Changing a nanobody against a RelE/StbE family toxin from Treponema

The surface covered by this nanobody was mostly helix, bordered by a short strand and the loop at the target's N-terminus. It mixed exposed hydrophobic side chains with several lysines and an arginine. The target was a RelE/StbE family addiction module toxin from Treponema.

Target sequence: MANNWIVEFYETKAGEKPSLDFINTLEIKLKAKVFRDLGLLENKGNELRLPYSQHIDDGIFELRTIQGNNIVRHLYFFIIEKKIIITHGFRKKTQKTPLSEIQRAKDYRTDYLNRNLEAGGKK

Starting nanobody sequence: QVQLQESGGGLVQAGGSLRLSCAVSGIDVSKTQMYWYRQAPGKQRELVAIIMGSGETIYADSAKGRFTISRDNTKNTVYLQMDNLKPEDTAVYYCNAFDGDDDYWGQGTQVTVSS

The two are predicted to dock like this:
Amino acid sequence: MANNWIVEFYETKAGEKPSLDFINTLEIKLKAKVFRDLGLLENKGNELRLPYSQHIDDGIFELRTIQGNNIVRHLYFFIIEKKIIITHGFRKKTQKTPLSEIQRAKDYRTDYLNRNLEAGGKK
Amino acid sequence: QVQLQESGGGLVQAGGSLRLSCAVSGIDVSKTQMYWYRQAPGKQRELVAIIMGSGETIYADSAKGRFTISRDNTKNTVYLQMDNLKPEDTAVYYCNAFDGDDDYWGQGTQVTVSS
């Protein structure tokens, strides 16, 4: 039986997937590297550490992908049942993750949990 | 022991279609990142398509709109449907599985698209 964590891409109410939309803008080598790092995350889950991942704030984590001179980051959070939700991605512009990106991830988490609590309730 | 075996390659006229299969044993395709890559002579191997364990699919720009990756979990098999083929699609196509620790590769299947 597989013991992998399940990575899921957050989907807005309108049906958009911000992380996949971002990934689809990337050059093919960088895109491939992102999926390799997502595979590491699926395997390691909460055990994934630097240089690949770092806890940022209040249960928001950062997956760090480097391909040549290109650096992108994806924010994510954990939920029950070994699930990992990728909220969105962005290109690195500063060493410290901007507060706006952290807040964006928290807003997406709130939306995800609210809608999945209703779905989990079978309403 | 993990094994991947591609099939379905061959010679096809431009504008034609082929369906590649990758039969997998030793790991569960429904819980594994599965990839199609291709390599033309003298070129670097390049990504074509990915299917995640979740079922989410991703395509290289060259494949988007023409190629479809899918899987049959009961047969533990991954497919690449290739439509509207062009001579530049000529390459050896490889199936690849990544379980987060190890890569597994098939031996490849040749696709040749004649003009």

Residues are numbered sequentially along each chain, with no antibody numbering scheme. All structures and outcomes here were computed from predictions of the complex, and none was measured.

In the starting model, the binder's CDR2 lay over the target's Phe9 and Phe35, while CDR3 met the target's Arg36, Gly39, Asn43 and Lys44. CDR1 reached the target's Asn4 and Phe35, and the framework rested against its Ile28, Lys29 and Ala32. Each mutant was made from the best design so far, called the parent sequence, and compared with it. Every change named with an arrow is in the binder.

With Phe98→Leu, the predicted interaction with the target suffered badly. The binder's Phe98, in CDR3, had lain against the target's Arg36 and Gly39. Glycine leaves an open patch on a helix that a flat ring can cover, and branched leucine may have fitted it poorly. The mutant could not be placed reliably, so there were no new contacts to check that idea against.

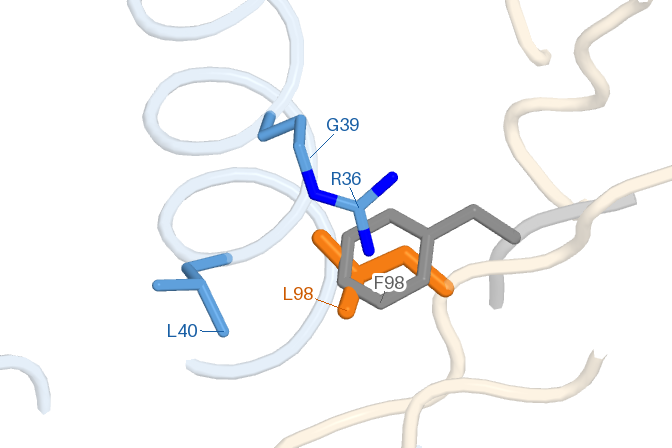
Phe98→Leu beside the target's Arg36, Gly39 and Leu40, with the old side chain gray, the new one orange and target residues blue. In every panel, a dashed line is a polar contact in that particular model; the text counts only contacts that most of the models share.

I read Tyr35→Ser + Phe98→His as a loss for predicted binding. The binder's His98 kept the ring's contacts and added a hydrogen bond to the backbone of the target's Arg36. However, Ser35 in CDR1 gave up the tyrosine's faint contact with the target's Phe35 and Arg36, and the binder's Met52 came away from the target's Phe9. Either change could have been responsible.

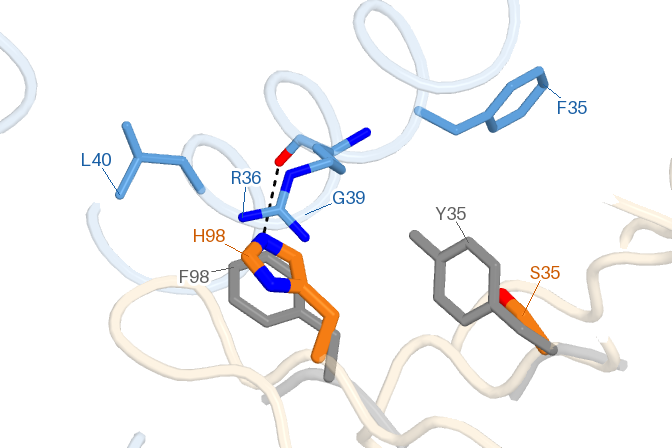
Tyr35→Ser + Phe98→His with the target's Phe35, Arg36, Gly39 and Leu40.

If tested, Phe98→Leu + Asp99→Asn would be expected to trail the parent sequence. The binder's Asp99 had only grazed the target's Asn43, and once more no dependable model of the complex emerged. The drop was milder than with leucine alone, but no contacts were available to explain why.

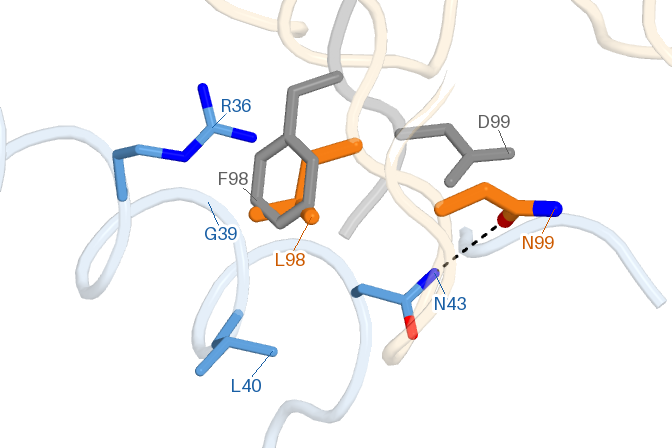
Phe98→Leu + Asp99→Asn with the target's Arg36, Gly39, Leu40 and Asn43.

Ile58→Arg + Asp101→Gly severely compromised predicted affinity. The binder's Ile58, in CDR2, had sat against the target's Lys31 and Phe35, while Asp101, in CDR3, had hydrogen-bonded to the target's Asn43 and formed a salt bridge with its Lys44. The mutant's placement was uncertain. Arginine beside a lysine may have been repelled, but the loss of the aspartate was also a suspect.

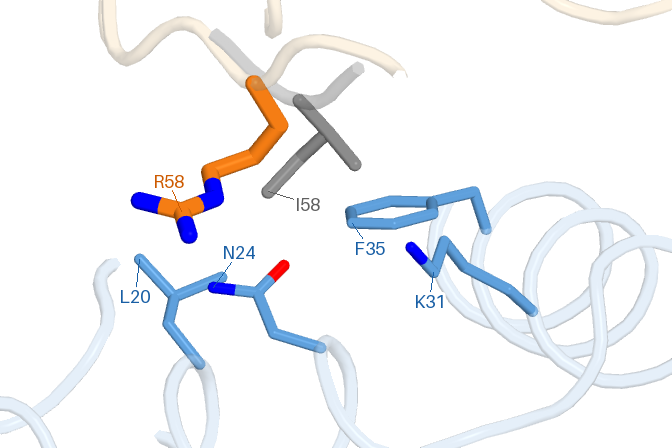
Ile58→Arg near the target's Leu20, Asn24, Lys31 and Phe35.

With Lys31→Arg + Ile58→Asn, the modelled interaction benefited greatly. The binder's Asn58 stayed against the target's Phe35 and hydrogen-bonded to its Asn24 and Lys31, which isoleucine's side chain could not do. In CDR1, Arg31 rested on the target's Asn4 in place of the earlier backbone hydrogen bond. The binder's Gly53 and Ser54 also gained hydrogen bonds, to the target's Glu42 and Val7 backbone respectively. The amide looked well suited to its partly polar surroundings, though the credit belonged to the pair. Both changes entered the parent sequence.

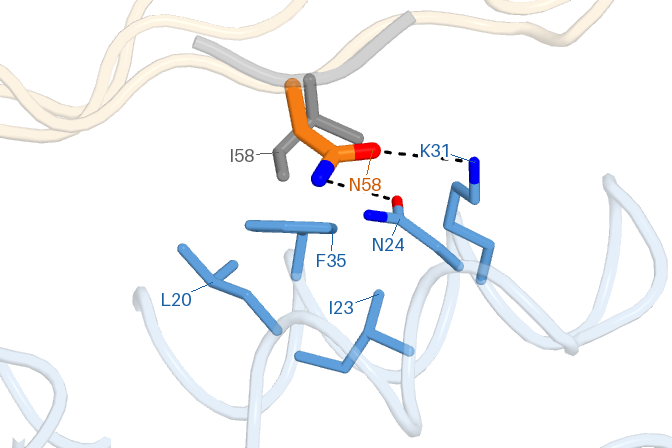
Ile58→Asn among the target's Leu20, Ile23, Asn24, Lys31 and Phe35.

As I see it, Asp101→Gly alone made no real difference to predicted binding. The binder lost its salt bridge to the target's Lys44, and glycine made no lasting contact. Salt bridges at an interface's edge often contribute little, because water serves both charges well. This pointed to Arg58 as the likelier problem in the earlier pair, although the parent sequence had since changed. Asp101 stayed.

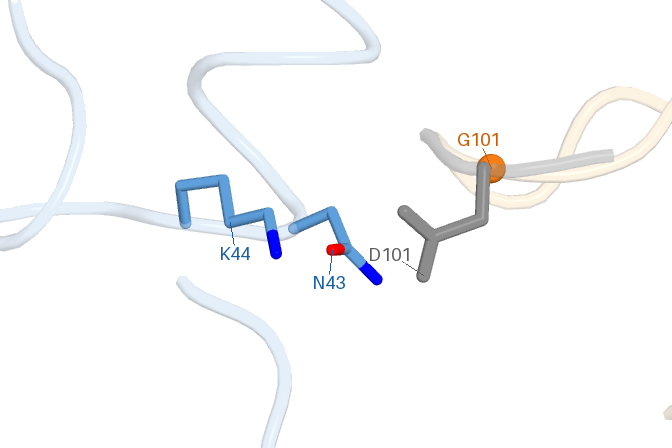
Asp101→Gly with the target's Asn43 and Lys44.

In a test, Gly53→Pro would be expected to come out ahead of the parent sequence. The binder's Gly53, in CDR2, had made a backbone hydrogen bond to the target's Glu42, and proline laid its ring against that residue instead. The binder's Gln33 also engaged Glu42, while contacts with the target's Asn4 and Val7 were lost. Proline restricts the backbone, so it may have steadied the loop as well as adding surface. The change was carried forward.

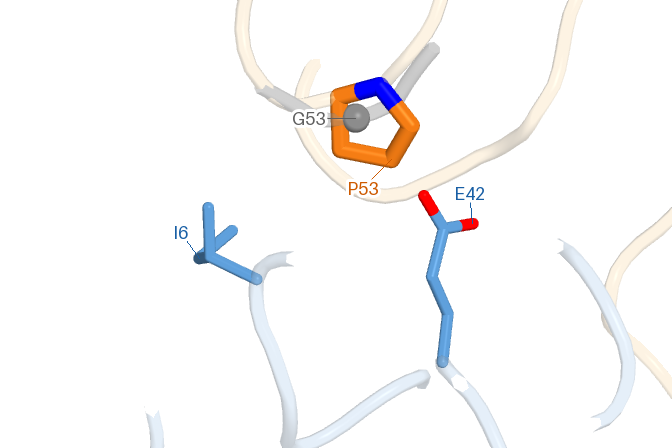
Gly53→Pro with the target's Ile6 and Glu42.

Asn58→Trp weakened predicted affinity. Tryptophan kept the hydrogen bond to the target's Asn24 and lay across its Ile28, Lys31 and Phe35, but no longer hydrogen-bonded to that lysine. The binder's Tyr59 lost its backbone bond to the same lysine, and its Leu47 left the target's Ile28. The large ring apparently made its contacts at its neighbours' expense.

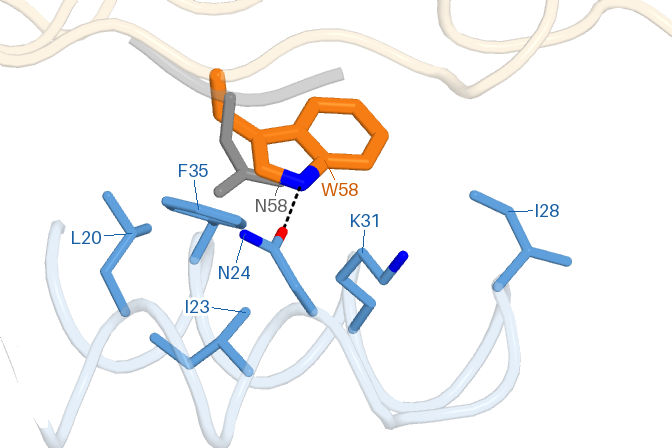
Asn58→Trp among the target's Leu20, Ile23, Asn24, Ile28, Lys31 and Phe35.

The computed interaction benefited from Phe98→Gln. Glutamine gave up the ring's contact with the target's Leu40, but still covered Arg36 and Gly39 and added a hydrogen bond to the Arg36 backbone. Around it, the binder's Tyr35 bonded to the target's Phe35 backbone, Tyr37 settled against the target's Arg36, and Asp99 bonded to the target's Asn43, although Gln33 let go of the target's Glu42. A slim side chain with a polar tip seemed to let this region fit more closely. Gln98 joined the parent sequence.

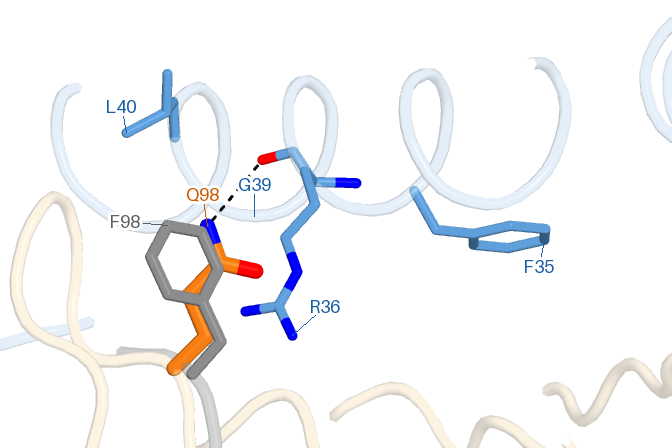
Phe98→Gln with the target's Phe35, Arg36, Gly39 and Leu40.

I count Arg31→Phe as a setback for predicted binding. By this stage the binder's Arg31 was hydrogen-bonded to the target's Asn3. Phenylalanine instead rested on the target's Asn4 and bonded to it through the backbone, and the binder's Asp99 lost the target's Asn43. This polar loop probably offered an aromatic ring too little in return.

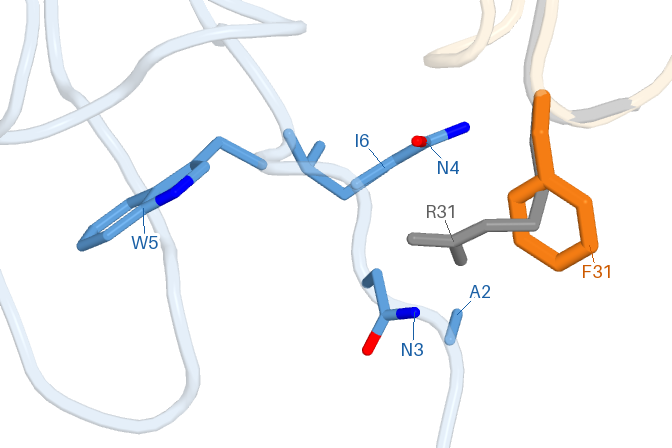
Arg31→Phe beside the target's Ala2, Asn3, Asn4, Trp5 and Ile6.

Put to the test, Gln33→Asn + Ile50→Val would be expected to match the parent sequence. Both side chains became shorter but kept their roles: the binder's Asn33 hydrogen-bonded to the backbone of the target's Phe35, and Val50 still leaned on that residue. Preserving the chemistry was apparently enough, and neither change was kept.

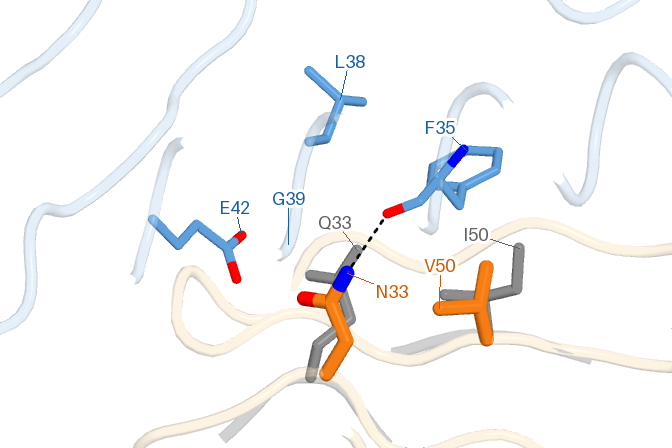
Gln33→Asn + Ile50→Val with the target's Phe35, Leu38, Gly39 and Glu42.

Met52→His + Gly100→His cut predicted affinity sharply. The binder's Met52 had nestled among the target's Val7, Phe9 and Phe35, while Gly100 had just skimmed its Asn3, Leu40 and Asn43. No trustworthy arrangement was found for the mutant. A polar ring may have suited the hydrophobic patch poorly, or added bulk may have crowded CDR3; the pair could not separate these explanations.

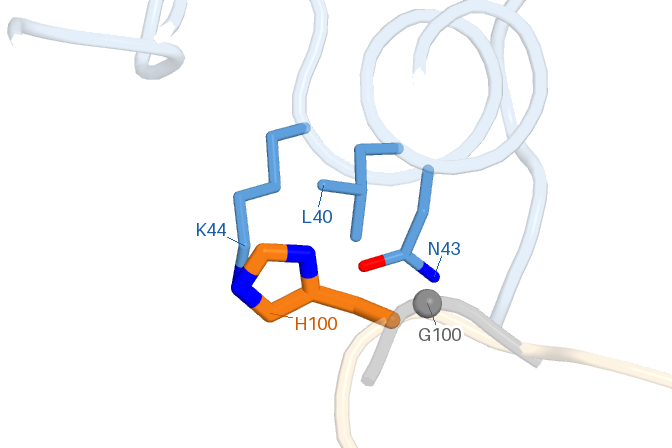
Gly100→His, laid onto the earlier design's pose, with the target's Leu40, Asn43 and Lys44.

The modelled interaction suffered with Gln98→Asn. Asparagine still touched the target's Arg36 but lost both the hydrogen bond to its backbone and the contact with the target's Gly39. The amide was the same and only one methylene was missing, which suggested that reach mattered here.

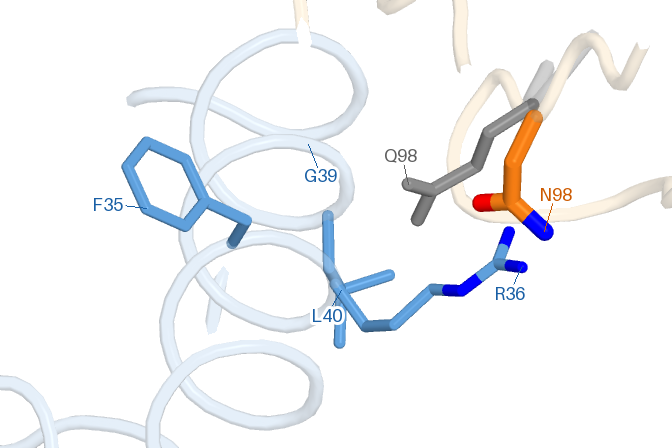
Gln98→Asn with the target's Phe35, Arg36, Gly39 and Leu40.

To my eye, Tyr35→Arg + Asp99→Glu left predicted binding about where it was. The binder's Arg35 lost the tyrosine's contacts and brought a positive charge near the target's Arg36, from which the binder's Tyr37 and Asn96 withdrew. Glu99 exchanged the target's Asn43 for its Met1 backbone, and the binder's Asp101 gained a backbone bond to the target's Arg36. These contacts did not readily explain the even result, and the parent sequence stood.

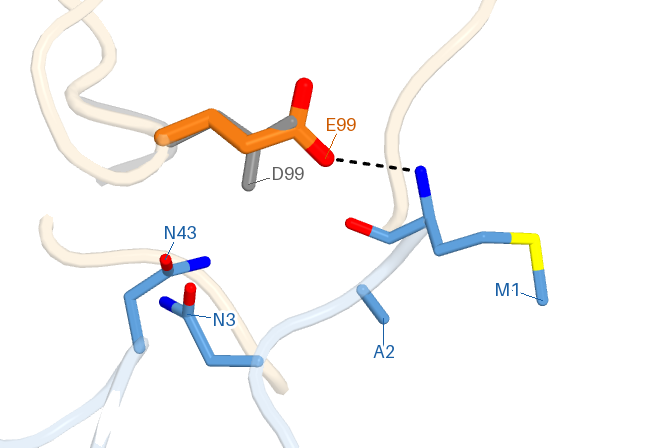
Asp99→Glu with the target's Met1, Ala2, Asn3 and Asn43.

If assayed, Asn58→Gly would be expected to fall behind the parent sequence. Without a side chain, the position lost its hydrogen bonds to the target's Asn24 and Lys31 and scarcely met its Phe35. The binder's Asp61 formed a salt bridge with that lysine, evidently without making up the difference. This supported a real contribution from the asparagine side chain.

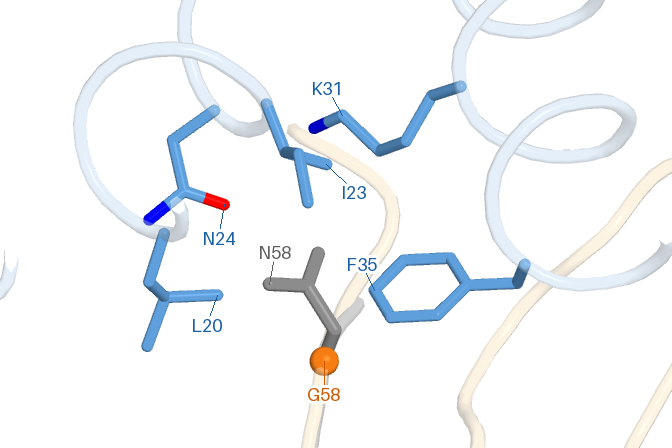
Asn58→Gly among the target's Leu20, Ile23, Asn24, Lys31 and Phe35.

Glu56→Arg heavily compromised predicted affinity. The binder's Glu56, in CDR2, had lain along the target's Phe9 and Leu20 and formed a salt bridge with its Lys17. The mutant had no convincing placement. Reversing the charge probably turned attraction into repulsion, though arginine's greater size may also have interfered.

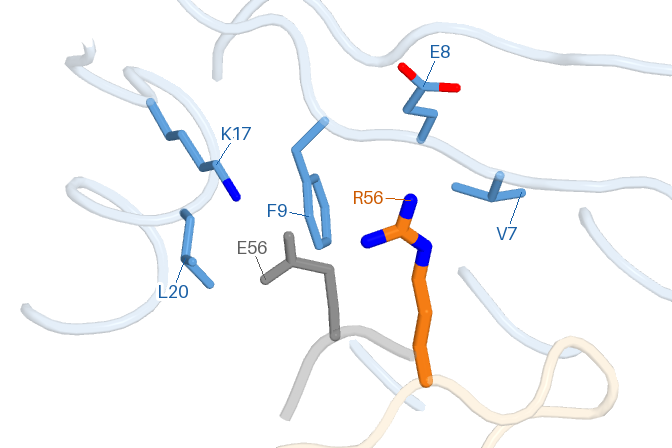
Glu56→Arg with the target's Val7, Glu8, Phe9, Lys17 and Leu20.

The computed interaction was essentially unaffected by Tyr59→Phe + Asp103→Glu. The binder's residue 59 bonded to the target's Lys31 through its backbone, which needed no tyrosine hydroxyl. Glu103, in CDR3, maintained the salt bridge to the target's Arg36, suggesting that either acid could serve. The changes were not retained.

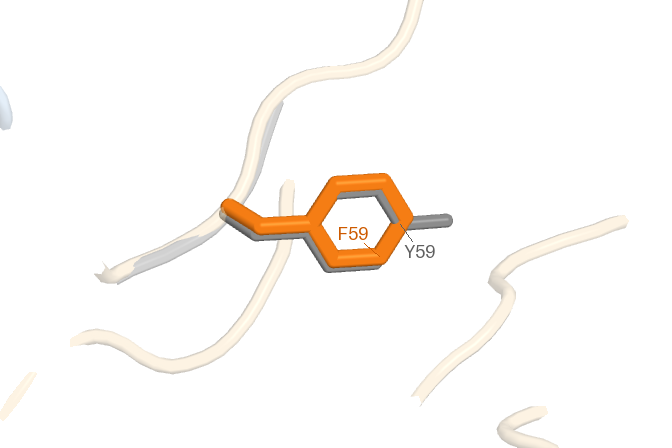
Tyr59→Phe, with no target residue close enough to be drawn.

I take Tyr35→Phe + Ser54→Asp as a large loss for predicted binding. The binder's Tyr35 had hydrogen-bonded to the target's Phe35 backbone and rested on its Arg36, while Ser54 had brushed the target's Ile6, Val7 and Glu8. The mutant could not be positioned with confidence. Aspartate may have been repelled by the target's Glu8. The missing hydroxyl was another candidate, although the Arg35 mutant had given up that bond at no net cost.

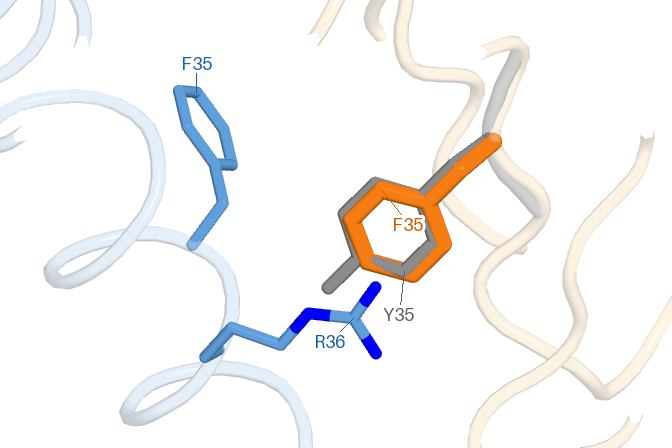
Tyr35→Phe, laid onto the earlier design's pose, with the target's Phe35 and Arg36.

If tested, Gln98→Leu would be expected to land far behind the parent sequence. Leucine touched the target's Arg36, but its side chain could not hydrogen-bond and it no longer covered the target's Gly39. The binder's Tyr37 also stopped packing on that arginine, and its Arg31 lost the target's Asn3. Since leucine had also fared badly in place of phenylalanine, its branched shape was a plausible problem along with its lack of polarity.

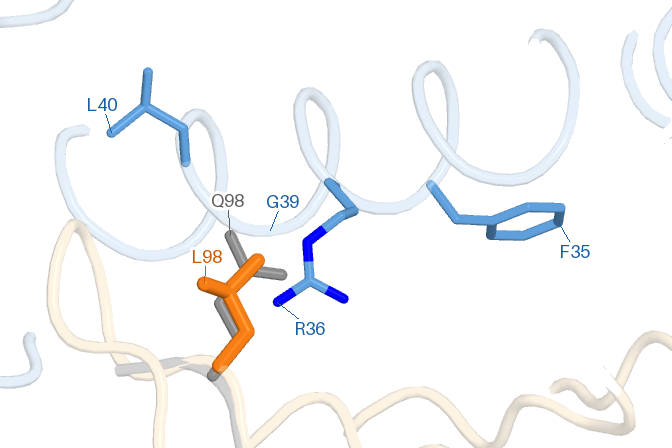
Gln98→Leu with the target's Phe35, Arg36, Gly39 and Leu40.

The best design overall carried Lys31→Arg + Gly53→Pro + Ile58→Asn + Phe98→Gln. Its interface was modelled with confidence, and it was predicted to bind far better than the starting nanobody.

Final nanobody sequence: QVQLQESGGGLVQAGGSLRLSCAVSGIDVSRTQMYWYRQAPGKQRELVAIIMPSGETNYADSAKGRFTISRDNTKNTVYLQMDNLKPEDTAVYYCNAQDGDDDYWGQGTQVTVSS

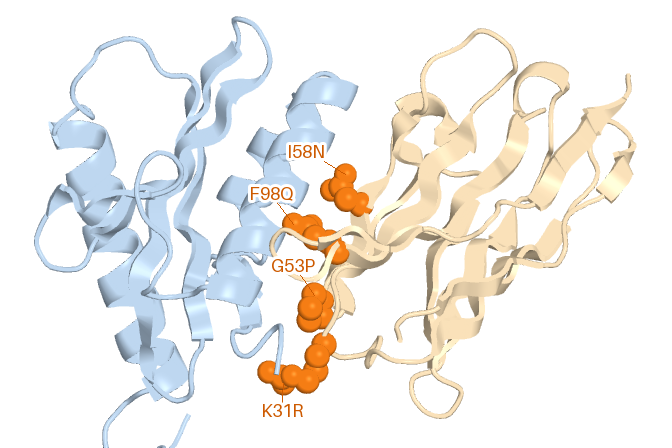
The final complex, with the target pale blue, the binder pale orange and the side chains that differ from the start as orange spheres.

The predictions favored a binder built around the target's Phe35 and Arg36. Hydrophobic side chains at binder positions 50 and 52 covered the phenylalanine, with Met52 extending to the target's Val7 and Phe9, while the framework's Leu47 and Ala60 covered the target's Ile28. The arginine was surrounded by the binder's Tyr35, Tyr37, Asn96, Gln98 and an acid at 103.

The clearest predicted preferences were for polar side chains of the right size. Binder position 98 favored glutamine, long enough to cover the target's Gly39 and bond to its Arg36 backbone. Position 58 favored asparagine, linking the target's Asn24 and Lys31. The models also preferred glutamate at 56 facing the target's Lys17, proline at 53 against its Glu42, and arginine over phenylalanine at 31 beside its N-terminal loop. They tolerated conservative changes at 33, 50, 59 and 103, and the loss of the acid at 101.

The predictions argued against leucine or asparagine at binder position 98, tryptophan or glycine at 58, and arginine at 56. Arginine at 58, histidine at 52 or 100, aspartate at 54 and serine or phenylalanine at 35 also warranted caution, although each was seen only alongside another change.